# Shaping a minibinder for a stress-response barrel protein

A lone tryptophan, the only one in its sequence, sat alongside a cluster of arginines on the target, a stress-response A/B barrel domain-containing protein. An 82-residue helical minibinder lay across this patch. Every structure and outcome described here was computed, and none came from a binding experiment.

Target sequence: MSGPIRHIVMWRLRGETPDERAAARSKVKTLFEGLRGRIDGLTHIEVGVDVSDVDYACDVVLFSEFTDHAALAAYATHPEHLRVREALGDLRIGRFQVDYPIKETGA

Starting binder: MEEVLRYLERVIREVREGRLSIEEIREHLRRMERWLEERREEEKARDALALVSLILRIGSSSIKSIKYDLEEFRHDLRAMIS

The predicted pose of the binder on its target:
């Protein structure tokens, strides 16, 4: 597969108290958005933090875009990304994900 | 690399079914690590080795966290193969 890919991941994070959850959410946002401009083929990255606070919500969403599937595959083992994973440790306890090709919308 | 992916998918299935302790899951990860280390001359094996070694270094202590680690590893292996 070639062509731009959108990579969207939602996480549930470890944290027993509201302060721990807020710190976890902020840490994920800071670390992943810090990858901006540091990984070839990563063309867009942002982390949204949930404001709904419903018991079925995830804590954060990673919204990222890559030039092609090969760039997304290379991202997995990129040293900067591995540093983020190591810094996060076992903070992430649930993952939901969609990868899909970026296309012109019907609009 | 398909061999490691198939092995990992079996481990994930057993974790989801509640059949493995954290120690057993770590032993499966160490087995995959040894297999990949024997193949370090191959680029994809080096990449997969970096991932499994990271999971072992993180040392997740709950089933939820280690299940997350395994599912992330599966995602990455699938991306490498396709």
């Amino acid at each position: 597969m070639s062509g731009p890919i959108r990579h969207i991941v939602m996480w549930r994070l470890r944290g027993e108290t509201p302060d721990e959850r807020a710190a976890a959410r902020s840490k994920v946002k800071t670390l992943f958005e810090g990858l901006r401009g540091r990984i070839d083929g990563l063309t867009h990255i942002e982390v949204g933090v949930d404001v709904s606070d419903v018991d079925y919500a995830c804590d954060v969403v990673l919204f990222s875009e890559f030039t092609d599937h090969a760039a997304l595959a290379a991202y997995a083992t990129h040293p900067e990304h591995l540093r983020v994973r190591e810094a996060l440790g076992d903070l992430r306890i649930g993952r939901f994900q969609v990868d899909y090709p970026i296309k012109e919308t019907g609009a | 690399m398909e061999e490691v992916l198939r092995y990992l998918e079996r481990v994930i299935r057993e974790v989801r079914e509640g059949r493995l302790s954290i120690e057993e899951i770590r032993e499966h990860l160490r087995r995959m690590e040894r297999w990949l280390e024997e193949r370090r001359e191959e680029e994809k094996a080096r990449d997969a080795l970096a991932l499994v070694s990271l999971i072992l270094r993180i040392g997740s202590s709950s089933i939820k966290s280690i299940k997350y680690d395994l599912e992330e590893f599966r995602h990455d292996l699938r991306a490498m193969i396709s």

The binder's third helix ran past target Thr77, Arg85 and Glu86 to a loop carrying Gly89 and Asp90. Its fourth helix faced target Trp11, Arg85, Arg92 and Arg95, while the loop between the two helices reached target Arg14. Each variant was made from the best design so far, called the baseline, and compared with it.

## L54R

The thing to know about L54R was that it greatly weakened the predicted interaction. Binder Leu54, in the third helix, had rested against target Arg85 and Glu86. With arginine there, the binder could not be placed reliably on the target. Charged residues have hydrocarbon stems that a leucine can lean on, and a long, positive side chain probably fitted poorly beside Arg85. The starting design remained the baseline.

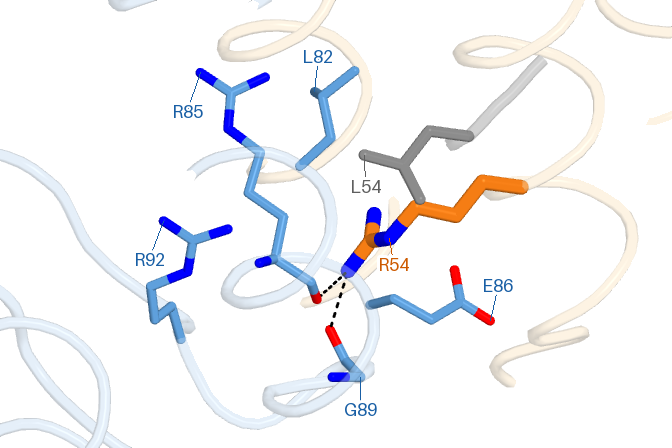
L54R near target Arg85 and Glu86, with the old side chain in gray, the new one in orange and target residues in blue. Dashes in these pictures mark polar contacts in a single prediction; the discussion ignores those that don't recur across predictions.

## H75G

Summary for H75G: a predicted improvement. In the binder's fourth helix, His75 had touched target Gln97 and formed a hydrogen bond with it, whereas glycine made no lasting contact. Losing contacts did not explain the gain, though the histidine may have cost more to accommodate than its bond repaid. This variant became the baseline.

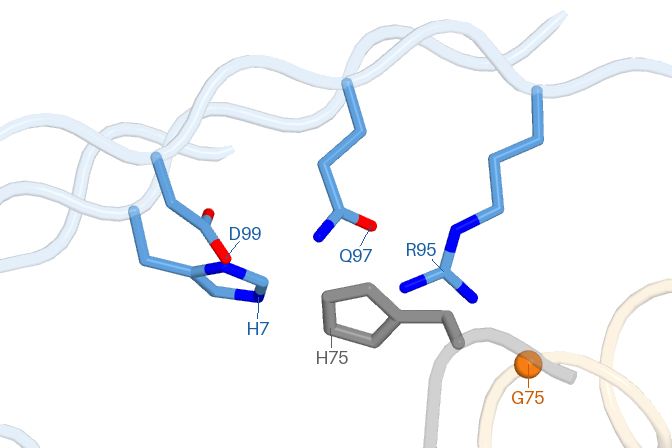
H75G with target His7, Arg95, Gln97 and Asp99.

## A79R

Per the model, A79R probably left recognition of the target intact. Binder Ala79, near the end of the fourth helix, had no consistent partner in the baseline, and arginine only grazed target Ala76 and Gln97. Neither offered a negative charge to pair with, so the extra reach apparently bought little. The swap was not kept.

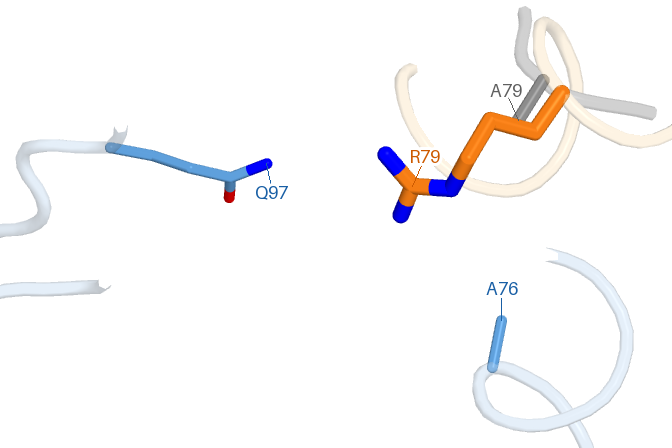
A79R beside target Ala76 and Gln97.

## I58F

With I58F, the computed affinity fell sharply. Binder Ile58, in the third helix, had nestled against target Glu86, Gly89 and Asp90, but the phenylalanine variant had no dependable bound arrangement. Glycine lets a neighbor come very close to the backbone, and a rigid ring may have been too bulky for such a close fit. Ile58 stayed.

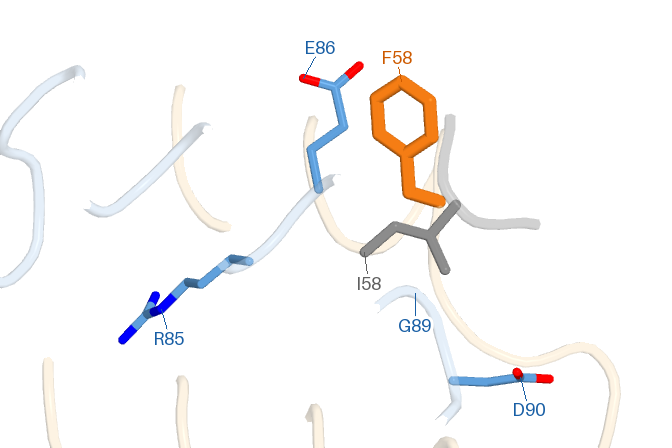
I58F with target Glu86, Gly89 and Asp90.

## S65A and D69Q

The variant carrying S65A and D69Q was predicted to bind much better. Both swaps lay in the fourth helix. Binder Ser65 had hydrogen-bonded to the backbone of target Asp90, and alanine sat against that residue instead. Binder Asp69 had lacked a steady partner, while glutamine brushed target Gly89 and Asp90.

The binder's loop gained contacts too: Ser60 touched and hydrogen-bonded to target Asp90, and Ser62 settled against target Arg14. Alanine favors helices, and removing a negative charge near Asp90 may have eased repulsion, but this variant could not separate the two effects. Both swaps entered the baseline.

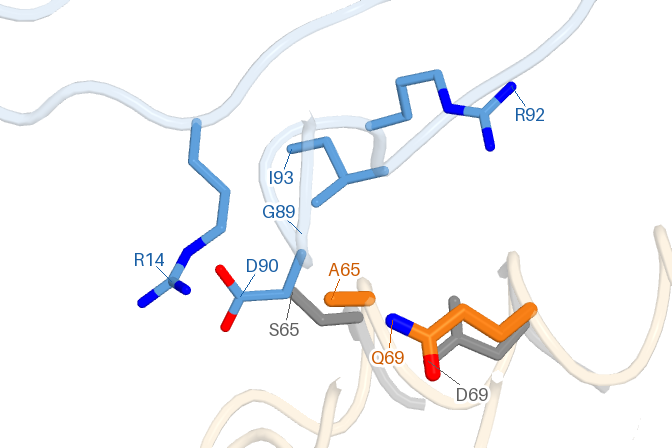
S65A and D69Q near target Arg14, Gly89 and Asp90.

## Q69D and G75Y

The thing to know about Q69D with G75Y was that the pair severely weakened the modelled interaction. Restoring binder Asp69 removed the light touch on target Gly89 and Asp90. Tyrosine, where glycine had made no contact, lay against target His7, Gln97 and Asp99 and hydrogen-bonded to Asp99.

Binder Asp76 and Ala79 picked up contacts nearby, but Ser60 and Ser62 lost their hold on target Asp90 and Arg14. The ring may have tilted the binder, the restored charge may have repelled Asp90, or both. Neither swap was kept.

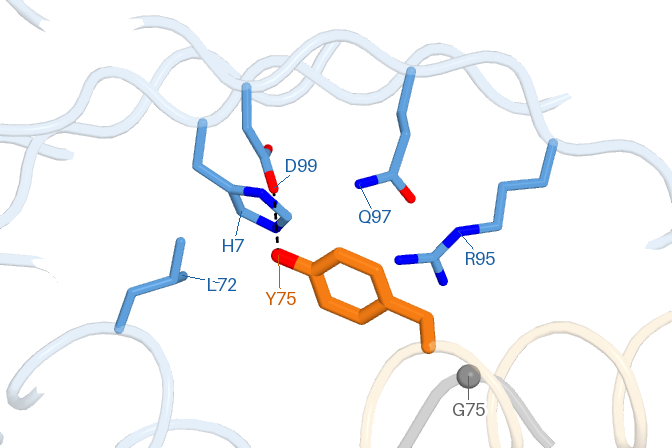
G75Y with target His7, Gln97 and Asp99.

## R57L and S62R

Summary for R57L with S62R: a predicted setback. Binder Arg57, in the third helix, had formed a salt bridge with target Glu86, which leucine hardly reached. In the binder's loop, Arg62 kept serine's contact with target Arg14 and added a salt bridge to target Asp90, but also brought positive charge close to Arg14. Either the lost bridge or that repulsion could have outweighed the new pairing. The baseline held.

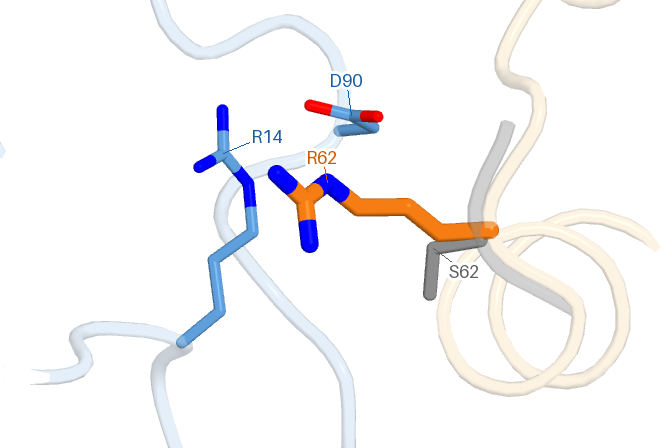
S62R with target Arg14 and Asp90.

## Y68R

Per the model, Y68R probably impaired recognition badly. From the fourth helix, binder Tyr68 had hydrogen-bonded to target Trp11, Arg92 and Arg95 while lying against all three, plus Ile93 and Gly94. Arginine still touched Arg92, Gly94 and Arg95 and bonded to the Arg92 backbone, but lost Trp11 and Ile93 and put a like charge beside Arg92. Binder Ser60 also lost its bond to target Asp90. A neutral ring with a polar tip seemed better suited to this positive patch, and Tyr68 stayed.

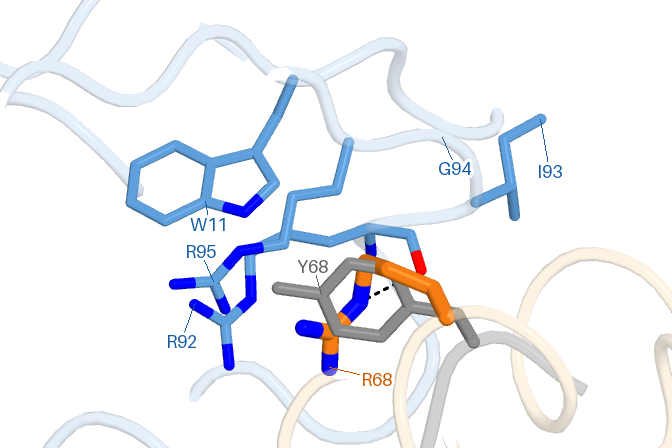
Y68R with target Trp11 and the stretch from Arg92 to Arg95.

## D76S

With D76S, the predicted affinity fell. Binder Asp76, in the fourth helix, had made a salt bridge with target Arg85, and the shorter, uncharged serine found no regular partner. No other contacts shifted, making the missing charge pair the likely cause. The swap was dropped.

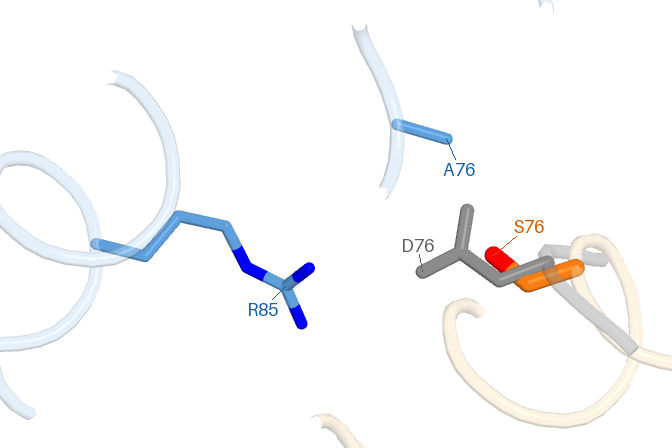
D76S near target Ala76 and Arg85.

## S62T

The S62T variant was expected to bind less well. Binder Ser62 had leaned on target Arg14, but threonine did not hold that contact, and nearby Ser60 let go of target Asp90. Threonine adds just a methyl group, yet branching so near the backbone may have changed the shape of the binder's loop. Serine was retained.

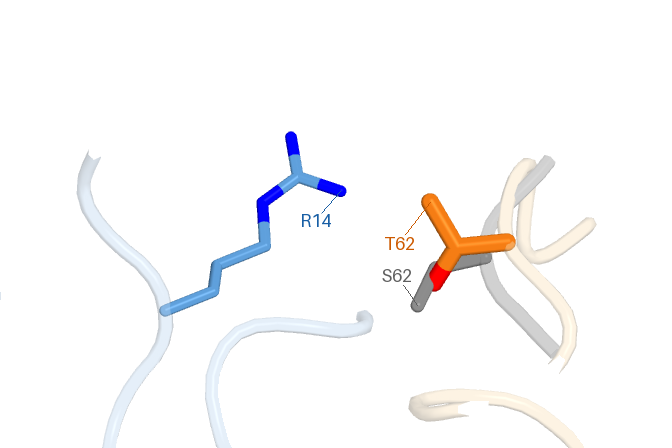
S62T beside target Arg14.

## I58R

The thing to know about I58R was that it drastically weakened the computed interaction. Isoleucine's fit against target Glu86, Gly89 and Asp90 gave way to a binder with no trustworthy position on the target. Two acidic neighbors might seem to invite arginine, but as with phenylalanine, size and shape probably mattered more. The baseline was unchanged.

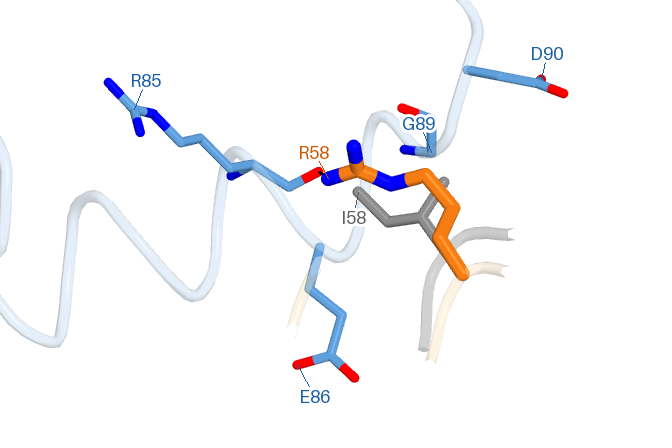
I58R with target Arg85, Glu86, Gly89 and Asp90.

## R40E and A65S

Summary for R40E with A65S: a step backward in predicted binding. Binder position 40, in a loop, made no steady target contact with either charge. Serine at 65 kept alanine's contact with target Asp90 and regained the backbone hydrogen bond, while binder Ser62 slipped off target Arg14. This hinted that alanine suited the spot better, although an indirect effect of R40E could not be excluded. Both swaps were set aside.

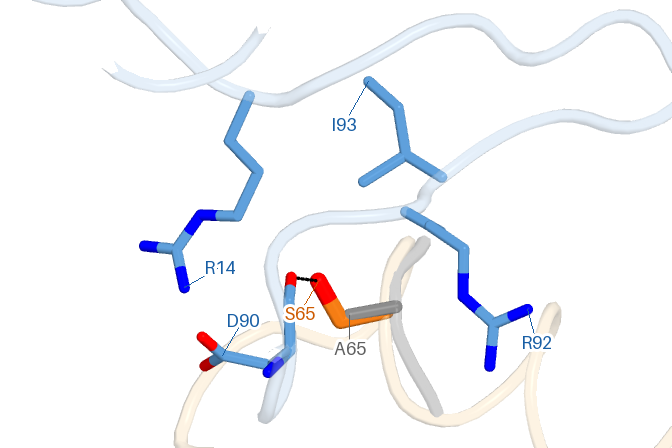
A65S near target Arg14, Asp90 and Arg92.

## S62L

Per the model, S62L probably left recognition about where it was. Leucine rested on target Arg14 just as serine had. The binder's loop evidently had room for a larger residue, which suggested that threonine's trouble came from its shape, since leucine branches farther from the backbone. With no clear gain, Ser62 stayed.

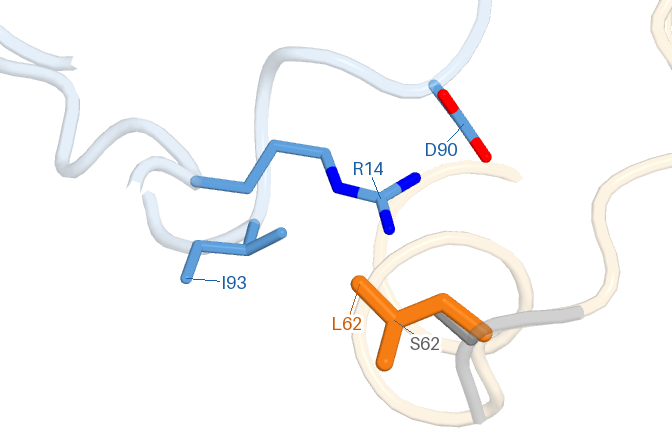
S62L with target Arg14, Asp90 and Ile93.

## I58L

With I58L, the modelled affinity dropped. Leucine kept isoleucine's contacts with target Glu86 and Gly89 but missed Asp90. Binder Leu54 gained target Leu82, while binder Ser60 and Ser62 came away from target Asp90 and Arg14. Leucine and isoleucine are the same size, so the placement of the branch probably helped seat the neighboring loop. Isoleucine was kept.

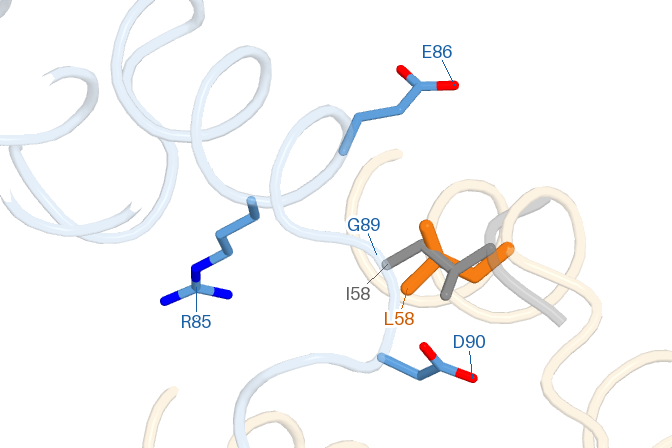
I58L beside target Glu86, Gly89 and Asp90.

## K64R and E72R

The variant with K64R and E72R was predicted to bind far worse. In the fourth helix, binder Lys64 had lain against target Ile93, and Glu72 had formed salt bridges with target Arg85, Arg92 and Arg95. After the swaps, no convincing complex emerged. K64R preserved charge, so the reversal amid the arginines was the likelier culprit, though it was not tested alone. Neither swap went forward.

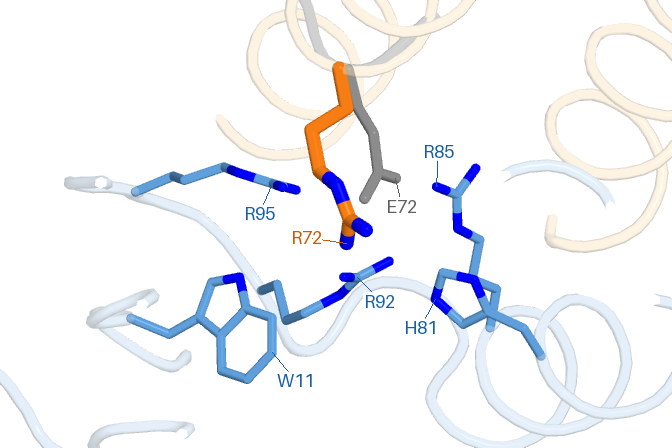
E72R, with the variant laid onto the earlier design's pose, among target Arg85, Arg92 and Arg95.

## A65D and Q69L

The thing to know about A65D with Q69L was that the predicted interaction became much weaker. Like alanine, binder Asp65 touched target Asp90, but it now set one negative charge against another, even while bridging to target Arg14. Binder Leu69 skimmed target Gly89 and Asp90 much as glutamine had.

Elsewhere, binder Leu54 lost target Arg85, and binder Ile58 and Ser60 no longer pressed against Asp90. Repulsion was a plausible cause, but Q69L may have contributed. The baseline stood.

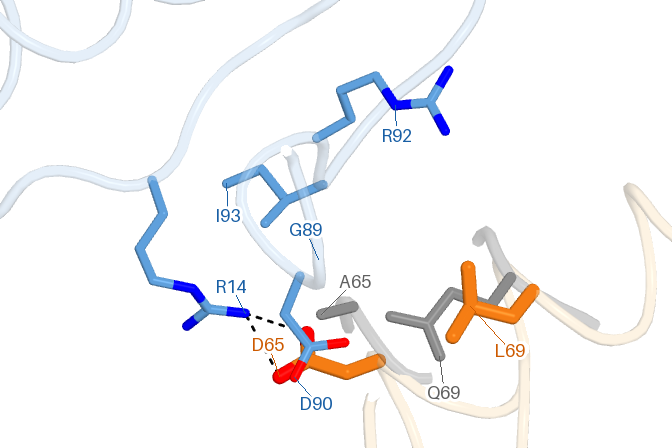
A65D and Q69L with target Arg14, Gly89 and Asp90.

## L54V

Summary for L54V: a gain in computed binding. Valine kept leucine's contacts with target Arg85 and Glu86, and binder Arg57 now lay against Glu86 as well as pairing with its charge. A more compact nonpolar side chain may have let the third helix settle closer, consistent with the poor showing of the long arginine here. Val54 joined the baseline.

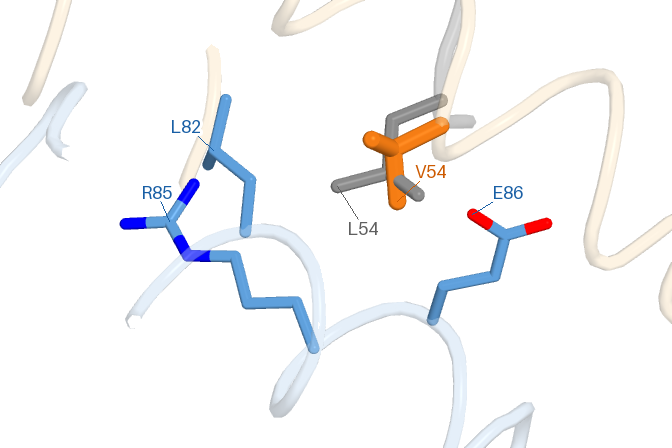
L54V near target Leu82, Arg85 and Glu86.

## I58Y

Per the model, I58Y probably impaired recognition by a wide margin. Tyrosine touched target Arg85, Glu86 and Gly89 and hydrogen-bonded to the Arg85 backbone. However, it lacked isoleucine's contact with target Asp90, and binder Ser62 lost target Arg14. The new bond apparently could not make up for a poorer fit, and the swap was discarded.

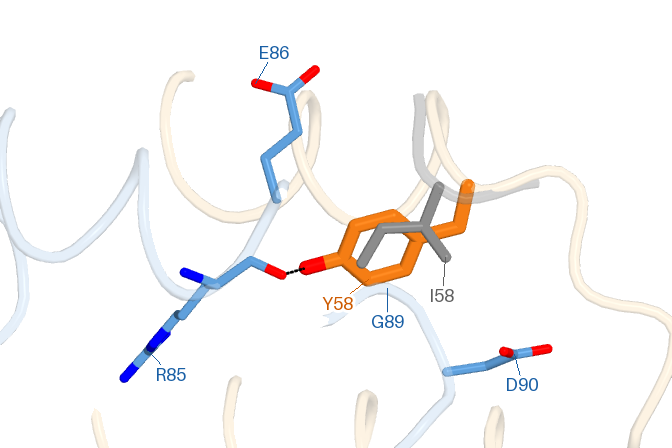
I58Y with target Arg85, Glu86, Gly89 and Asp90.

## A50R and E72A

With A50R and E72A, the expected affinity declined. In the third helix, binder Arg50 made fuller contact with target Leu82, which alanine had only grazed. Binder Ala72 gave up glutamate's salt bridges to target Arg85, Arg92 and Arg95, leaving a faint touch on Arg95. The lost bridges were the most natural explanation, although the paired swaps left that unproven. Neither was adopted.

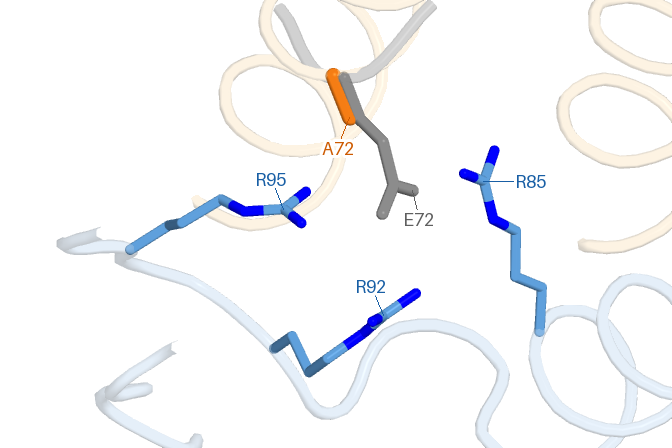
E72A among target Arg85, Arg92 and Arg95.

## The resulting design

The best design overall was the L54V variant, which also carried S65A, D69Q and H75G. It was predicted to bind far better than the starting design, with a confidently modelled interface.

Final binder: MEEVLRYLERVIREVREGRLSIEEIREHLRRMERWLEERREEEKARDALALVSVILRIGSSSIKAIKYQLEEFRGDLRAMIS

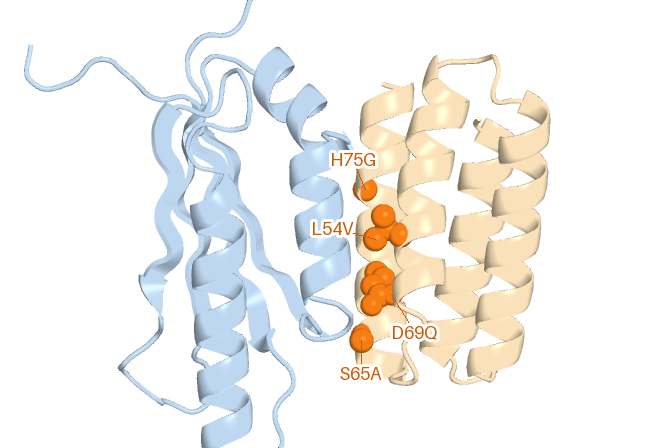
The whole final complex, with the target in pale blue, the binder in pale orange and side chains that differ from the start as orange spheres.

## What this target wanted from a binder

The predictions favored tyrosine at binder position 68, lying against target Trp11 and the stretch from Arg92 to Arg95. They also favored acidic residues facing the arginines: Asp76 for target Arg85, and Glu72 for the whole cluster, although Glu72 was only changed in paired swaps. Binder Arg57 supplied the opposite charge for target Glu86, with the same caveat.

On the third helix, the preference was for compact, branched, nonpolar side chains. Valine did best at 54, and isoleucine at 58 outperformed leucine, arginine and both rings tried. On the fourth helix, glycine beat histidine at 75, and alanine at 65 together with neutral glutamine at 69 suited the surroundings of target Asp90. In the binder's loop, position 62 accepted serine or leucine against target Arg14, but fared worse with threonine.

The changes to avoid, by these predictions, were arginine at 54, 58 or 68, aromatic bulk at 58, and probably positive charge at 72 or acids at 65 and 69. Several weaker variants gained a hydrogen bond or salt bridge while loosening the binder loop's hold on target Asp90 or Arg14, so a new contact was best judged alongside whatever was lost elsewhere.